User: What chemistry does a binder need for a site that mixes exposed hydrophobic side chains, acidic loop residues and helices rich in lysine and arginine? The target is a winged helix-turn-helix transcription repressor HrcA DNA-binding domain-containing protein from Planctomycetota, possibly just one domain of it.

Target sequence: MPWVLEFTEADLDRPPSEPEKMAETVRAMFDGETPVRTKDVAAKLERNYGTVKTHLHRAARMGLLECVPRKGWLPVSSK

Starting 90-residue minibinder: MIEELMKQVFEHGEKLAPVLNKIKNMPLSKEERKHKYEALNLLKNARAFLEGAGKDEPETEEEEEQIISYLKNMRDKIIKYYKILSPLLN

Predicted starting complex, target first:
């Protein structure tokens, strides 16, 4: 039941966002096969689990990560 | 608990989102623009959390407590930005 936000990413002029930084972290931790778990990202960054979880899901909405339910996160190949 | 907090986040987000949409192109001061972008980012985070809630569930009491703390803070911030931004529509 998410709300409609009438903004595009072009309406935001800023440095790399937290979701982009999270995707970079997942890519760095990824061994090429095993989904990276949220708890492992939170532990590596020493950050709150809920914050990390939220940013990872936001990164997936932006097309930067894929969520494998109950397993973890896969980086999406950039071109 | 977590479900009630998510309901509260959703309900307050329903009030804040239309405000953000209505002020999207409004000429704003530097401080007002900062609050607009902070609120927009907050709602994008809230939406992402709500959409992903069933896909990545906490496994421990510590993780559950961190989720509860995160949601309470999110709810309170959504309320705060509503109070800051809604008067701009008067």
């Amino acid at each position: 039941m998410p709300w409609v936000l009438e903004f595009t990413e072009a309406d935001l002029d800023r440095p790399p966002s937290e979701p982009e930084k999270m995707a970079e972290t997942v890519r760095a931790m990824f061994d090429g096969e095993t989904p990276v778990r949220t708890k492992d990202v939170a532990a590596k960054l020493e950050r709150n689990y809920g914050t990390v979880k939220t940013h990872l899901h936001r990164a997936a909405r932006m097309g930067l990560l894929e969520c494998v339910p109950r397993k973890g996160w896969l980086p999406v190949s950039s071109k | 608990m977590i479900e009630e907090l998510m309901k509260q986040v959703f309900e307050h987000g329903e009030k804040l989102a239309p405000v953000l949409n209505k002020i999207k192109n409004m000429p704003l001061s530097k401080e007002e623009r900062k609050h607009k972008y902070e609120a927009l980012n907050l709602l994008k985070n809230a939406r992402a959390f709500l959409e992903g809630a069933g896909k990545d569930e906490p496994e421990t009491e510590e993780e559950e407590e961190q989720i509860i703390s995160y949601l309470k803070n999110m709810r309170d911030k959504i309320i705060k930005y509503y109070k800051i931004l809604s008067p701009l529509l008067n």

Model: It has to cover nonpolar surface while giving polar groups either partners or access to water. The structures and outcomes here are all computed predictions, with no assay behind them. The starting design has no reliably predicted binding position, and each new design is built from and compared with the best so far, the incumbent.

User: What does changing binder Glu59 to Leu, in a loop, do?

Model: The modelled interface improves greatly, and this becomes the incumbent. The binder now takes a definite position, with Leu59 against target Tyr49. Leucine probably suits that aromatic ring better than a carboxylate, which is costly to remove from water.

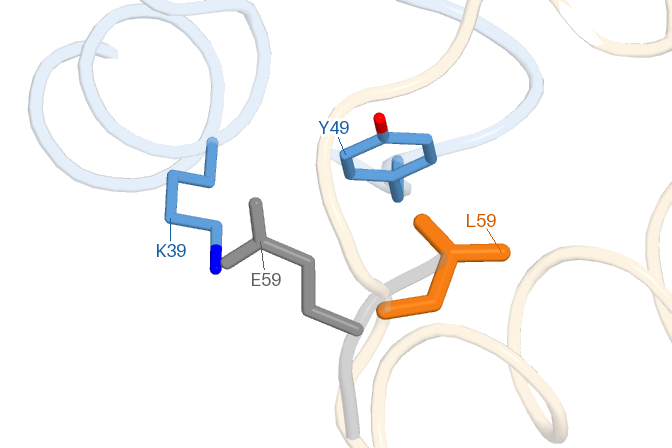
Glu59 to Leu, with the old side chain in gray, the new one in orange, and target Lys39 and Tyr49 in blue. Here and below, any dashes link polar atoms that lie close in one sampled model; the text follows the consensus of the predictions, so the two can differ.

User: And Ala48 to Asn, in helix 2?

Model: It is predicted to destabilize the complex severely, so alanine stays. Ala48 rests against target His57 and Arg58, where a larger, polar amide may not fit. The variant cannot be placed reliably.

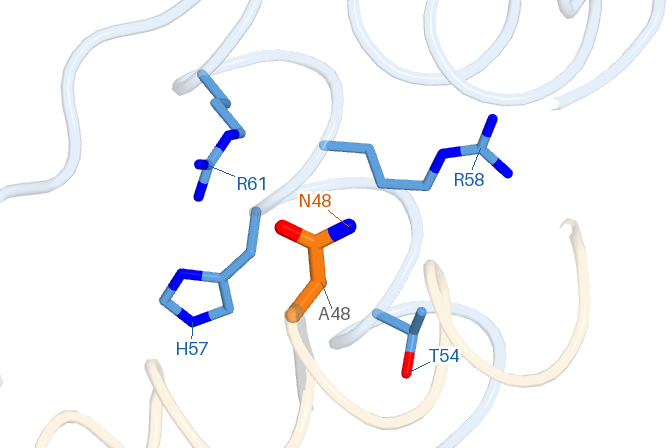
Ala48 to Asn, beside target His57 and Arg58.

User: What about Gly52 to Phe in helix 2, with Gln66 to Thr in helix 3?

Model: The pair underperforms badly in silico and is dropped. In the incumbent, the Gly52 backbone hydrogen-bonds to target Lys53, while Gln66 lies against target Asn48 and Tyr49 and hydrogen-bonds to both. Crowding from phenylalanine or threonine's shorter reach could explain why no clear binding mode remains.

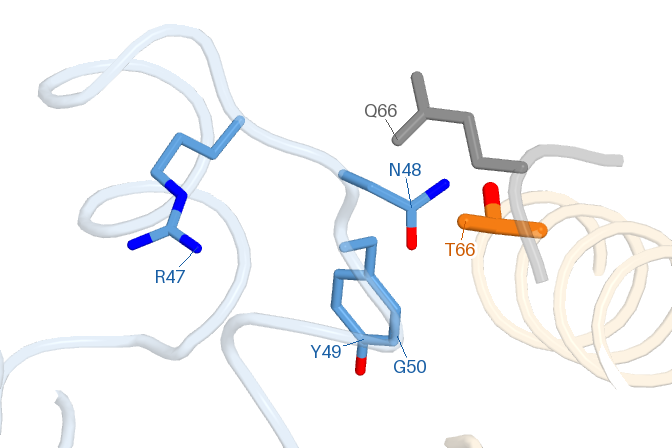
Gln66 to Thr, near target Asn48 and Tyr49.

User: How do Glu51 to Arg in helix 2 and Tyr70 to Gln in helix 3 fare?

Model: The modelled interface deteriorates sharply, and the incumbent stands. Glu51 forms a salt bridge with target Arg61, and Tyr70 covers target Gly50 and Thr51 while hydrogen-bonding to Thr54. Docking becomes uncertain, perhaps through the charge reversal, the missing ring or both.

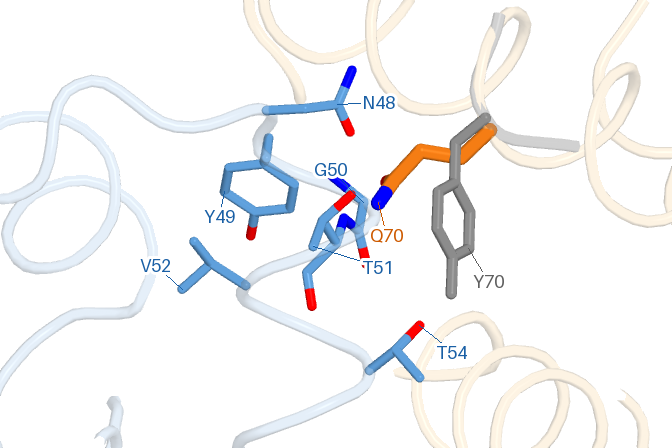
Tyr70 to Gln, overlaid on the incumbent's pose near target Gly50, Thr51 and Thr54.

User: Phe49 to Glu in helix 2, with Glu57 to Tyr in the following loop?

Model: This design falls far below the incumbent in silico and is discarded. Phe49 contacts target Lys53, while Glu57 hydrogen-bonds to target Tyr49 and the Thr38 backbone. The variant has no dependable placement, and either the lost aromatic surface or the lost carboxylate could be responsible.

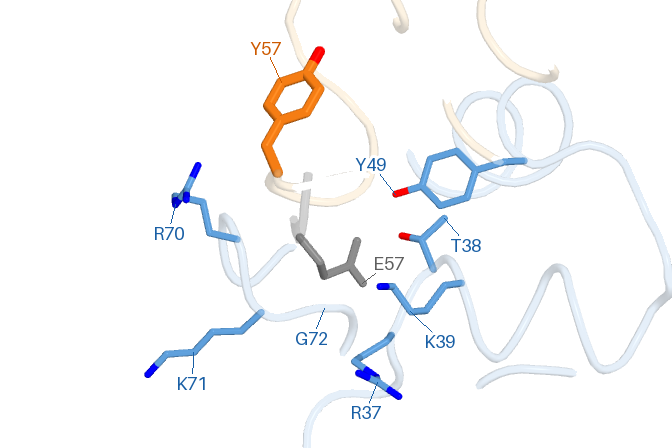
Glu57 to Tyr, overlaid on the incumbent's pose near target Arg37, Thr38 and Tyr49.

User: What happens with Leu20 to Met in helix 1 and Ile67 to Phe in helix 3?

Model: They are predicted to destabilize the complex greatly, so neither is kept. Leu20 meets target Phe7, and Ile67 meets target Tyr49. Both replacements are hydrophobic, yet the binding geometry becomes unclear, suggesting that shape matters at one or both positions.

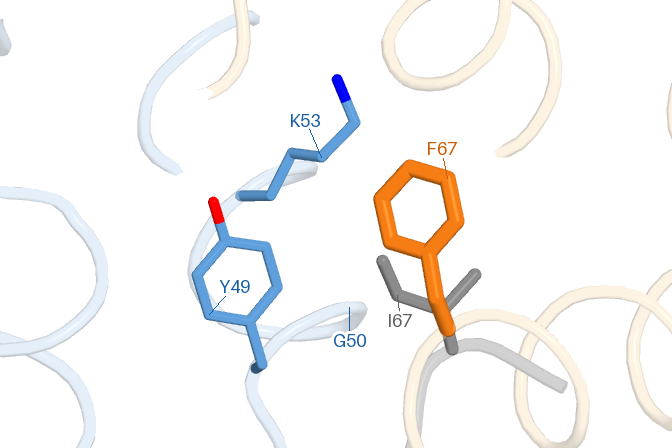
Ile67 to Phe, beside target Tyr49, Gly50 and Lys53.

User: And Ala48 to Tyr, with the loop substitution Asp56 to Glu?

Model: The modelled interface deteriorates drastically, leaving the incumbent in place. Asp56 hydrogen-bonds to target Tyr49 and pairs with the charge of Lys53. Glutamate may overreach, or tyrosine may crowd target His57 and Arg58, but there is no trustworthy pose to distinguish these explanations.

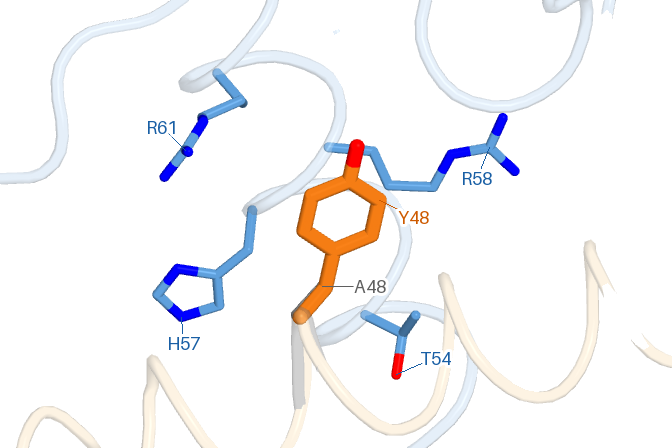
Ala48 to Tyr, near target His57, Arg58 and Arg61.

User: What about Gly13 to Phe in helix 1, with Ile67 to Tyr?

Model: The design underperforms heavily in silico and is set aside. Gly13 only grazes target Trp3, and Ile67 adjoins target Tyr49. Both designs with an aromatic residue at 67 lose a defined pose, hinting at crowding, although each carries another substitution.

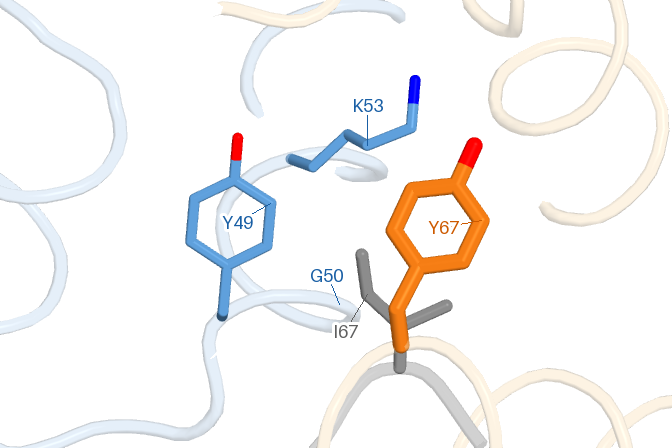
Ile67 to Tyr, beside target Tyr49, Gly50 and Lys53.

User: What does Asn45 to His, in helix 2, do?

Model: It is predicted to destabilize the complex strongly, so asparagine remains. Asn45 touches target Thr54 and hydrogen-bonds to Arg58. The bulkier imidazole probably cannot reproduce the amide's geometry, and no convincing arrangement emerges.

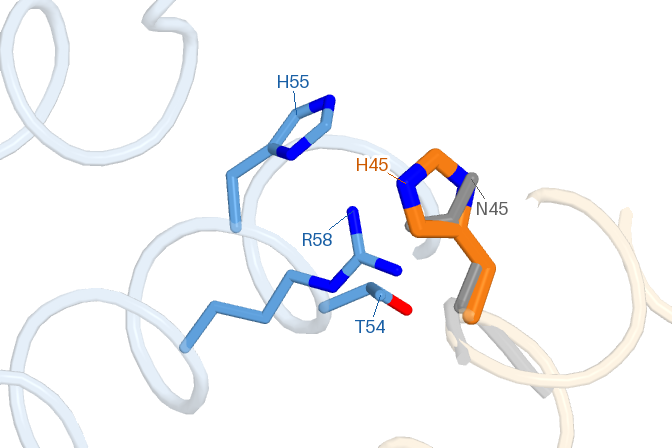
Asn45 to His, near target Thr54, His55 and Arg58.

User: Glu61 to Pro and Lys77 to Glu, both in helix 3?

Model: This pair outperforms the incumbent in silico and is carried forward. Neither position touches the target consistently, before or after, so contacts do not explain the gain.

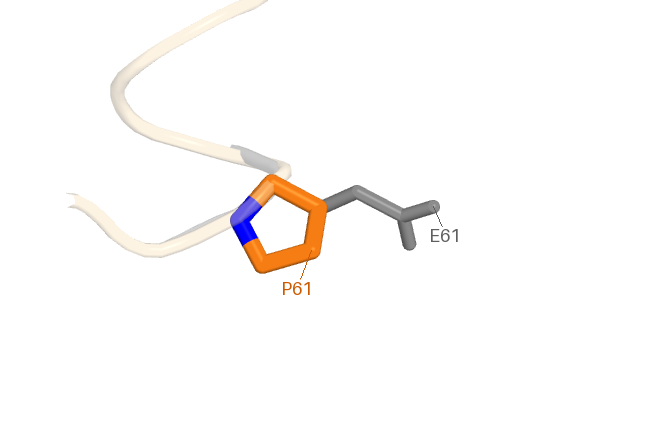
Glu61 to Pro, with no target residue close enough to be drawn.

User: How about Gly52 to His with Asp56 to Trp?

Model: The modelled interface deteriorates steeply, and both are rejected. Gly52 brushes target Lys53 and His57, where a ring may lack room, and tryptophan cannot replace the salt bridge from Asp56 to target Lys53. Either could explain why the binder's position becomes unresolved.

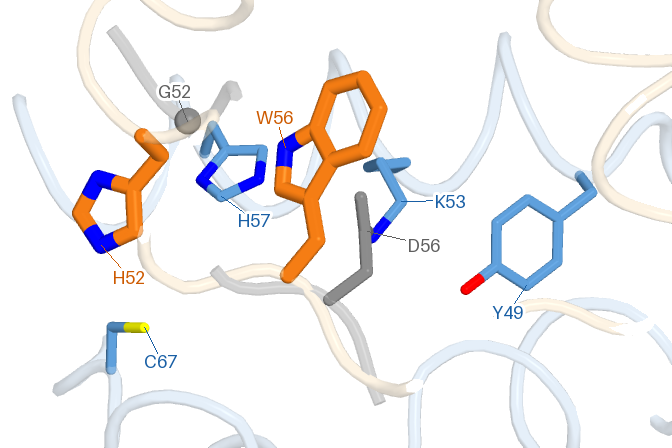
Asp56 to Trp and Gly52 to His, near target Tyr49, Lys53 and His57.

User: And Lys44 to Phe in helix 2, with Glu63 to Val in helix 3?

Model: Together they are predicted to stabilize the complex, giving a new incumbent. Lys44 has a salt bridge to target Glu9 but sits near the positive Arg58. Phe44 instead nestles among target Leu5, Phe7, Thr8, Glu9, Leu12 and Arg58. Val63 keeps contact with target Tyr49 while giving up a salt bridge to Lys39.

Other contacts shift too: binder Lys55 reaches target Pro69, and binder Lys24 loses its salt bridge to target Asp11. Broader nonpolar packing plausibly outweighs the lost ion pairs, though neither substitution can be credited alone.

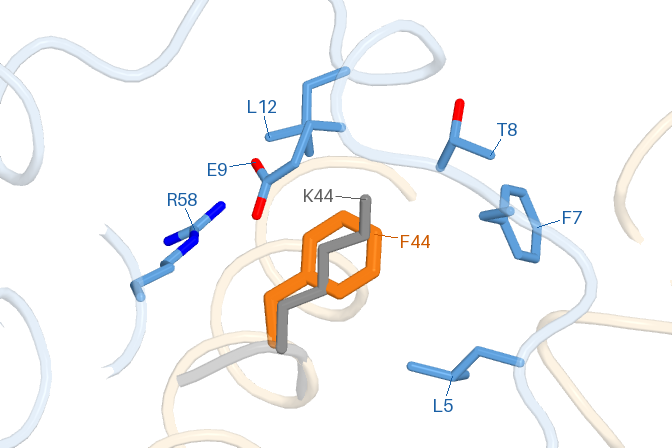
Lys44 to Phe, among target Leu5, Phe7, Glu9, Leu12 and Arg58.

User: What does Arg47 to Tyr, in helix 2, do?

Model: It performs about the same in silico, and the incumbent stays. Arg47 contacts target Pro2, Trp3 and the like-charged Arg61. Tyrosine removes that repulsion and hydrogen-bonds to the target Met1 backbone. Losses elsewhere, including binder Ala48 against target His57, may offset this.

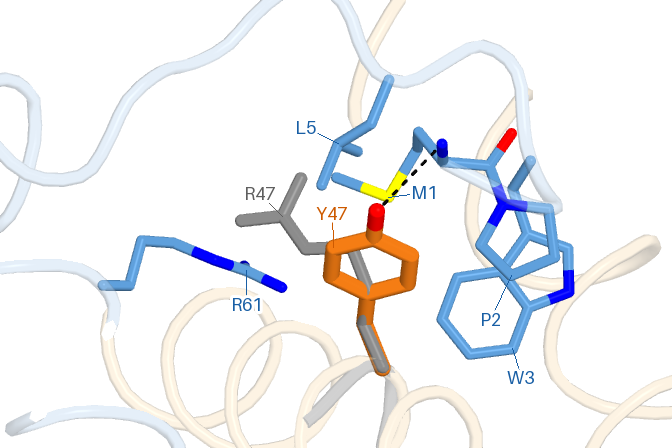
Arg47 to Tyr, near target Met1, Pro2, Trp3 and Arg61.

User: Phe44 to Leu with Arg47 to Met?

Model: Predicted stability is essentially unchanged, so neither is adopted. Leu44 retains only target Glu9 and Leu12 as neighbours. Met47 lies against target Trp3 and Leu5 and carries no charge to repel Arg61, possibly compensating for the smaller side chain at 44.

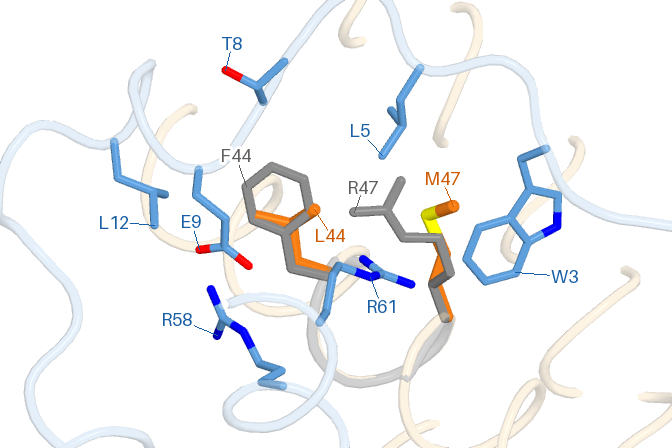
Phe44 to Leu and Arg47 to Met, near target Trp3, Leu5, Glu9 and Leu12.

User: And Arg47 to Ala?

Model: The modelled interface improves, and this design takes over. Ala47 sits against target Met1 and Pro2. Binder Leu20 gains contact with target Leu5, while binder Phe44 gains target Met1 and loses Arg58. Since the tyrosine and methionine designs also remove the charge without benefit, alanine's small size may be what helps, letting the target's N-terminus settle closer.

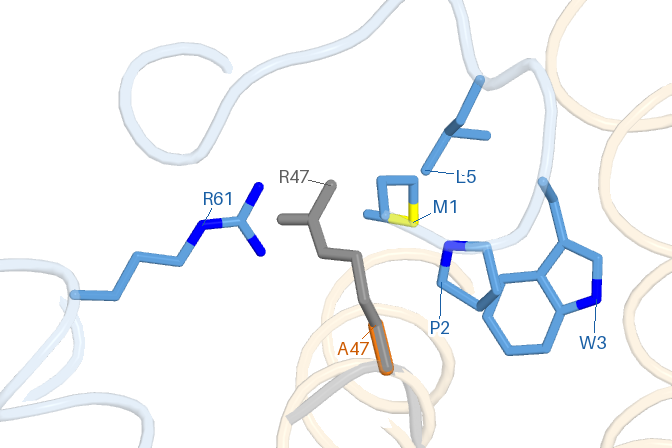
Arg47 to Ala, near target Met1, Pro2, Trp3 and Arg61.

User: What about Ala53 to Tyr, in the loop?

Model: It underperforms in silico, so alanine is retained. Either residue makes only glancing contact with target Lys53. Binder Leu20 loses its contact with target Phe7, but the local contacts offer no clear cause.

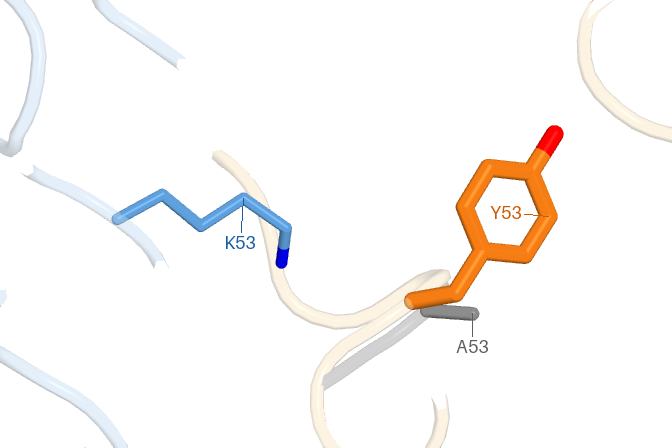
Ala53 to Tyr, beside target Lys53.

User: How do Asp56 to Val and Tyr70 to Ile fare?

Model: They are predicted to destabilize the complex severely, and the incumbent holds. These aliphatic side chains cannot supply the polar bonds from Asp56 to target Tyr49 and Lys53, or from Tyr70 to target Thr54. Either loss could explain the lack of a credible docked structure.

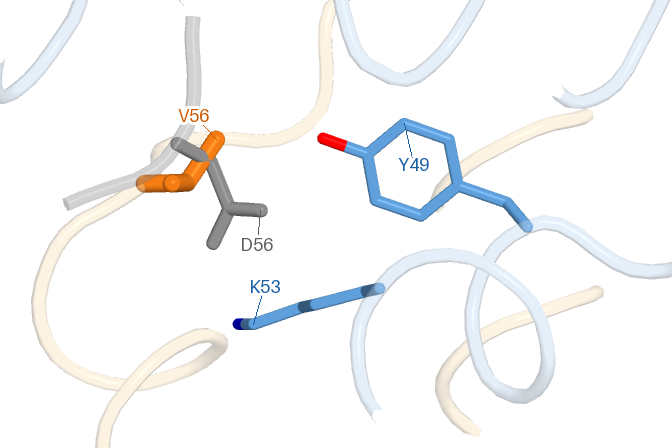
Asp56 to Val, overlaid on the incumbent's pose near target Tyr49 and Lys53.

User: Which design is best overall?

Model: The one combining Lys44 to Phe, Arg47 to Ala, Glu59 to Leu, Glu61 to Pro, Glu63 to Val and Lys77 to Glu. It far outperforms the start in silico, and its interface is predicted with confidence.

Final sequence: MIEELMKQVFEHGEKLAPVLNKIKNMPLSKEERKHKYEALNLLFNAAAFLEGAGKDEPLTPEVEEQIISYLKNMRDEIIKYYKILSPLLN

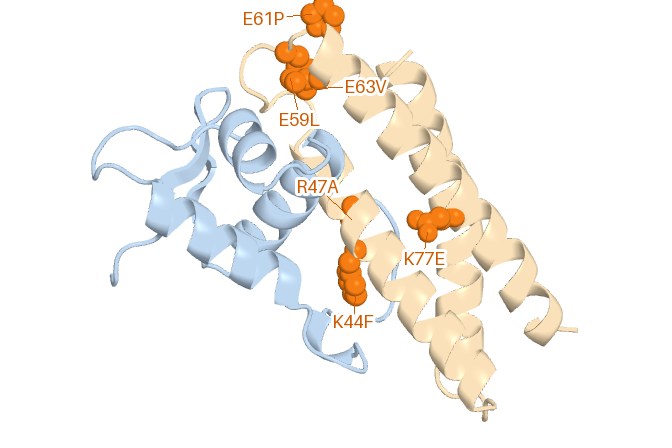
The final complex, with the target in pale blue, the binder in pale orange, and side chains that differ from the start as orange spheres.

User: So what does this target want from a binder?

Model: The predictions favor nonpolar cover over two regions. Target Tyr49 takes aliphatic side chains from binder Leu59, Val63 and Ile67. The target's N-terminal stretch takes binder Phe10, Leu20, Leu40 and Leu43, along with a large hydrophobic residue at 44 and a small one at 47.

They also favor keeping well-matched polar partners: binder Asn45 for target Arg58, Asp56 for target Tyr49 and Lys53, Glu57 and Gln66 for the target backbone, and Tyr70 for target Thr54. Of these, only Asn45 is tested alone.

The predictions argue against enlarging binder Ala48 or Ala53, and against histidine at 45. More tentatively, because the evidence comes from paired substitutions, they disfavor rings at binder positions 52 and 67, a positive charge at 51, and replacing Asp56 or Tyr70.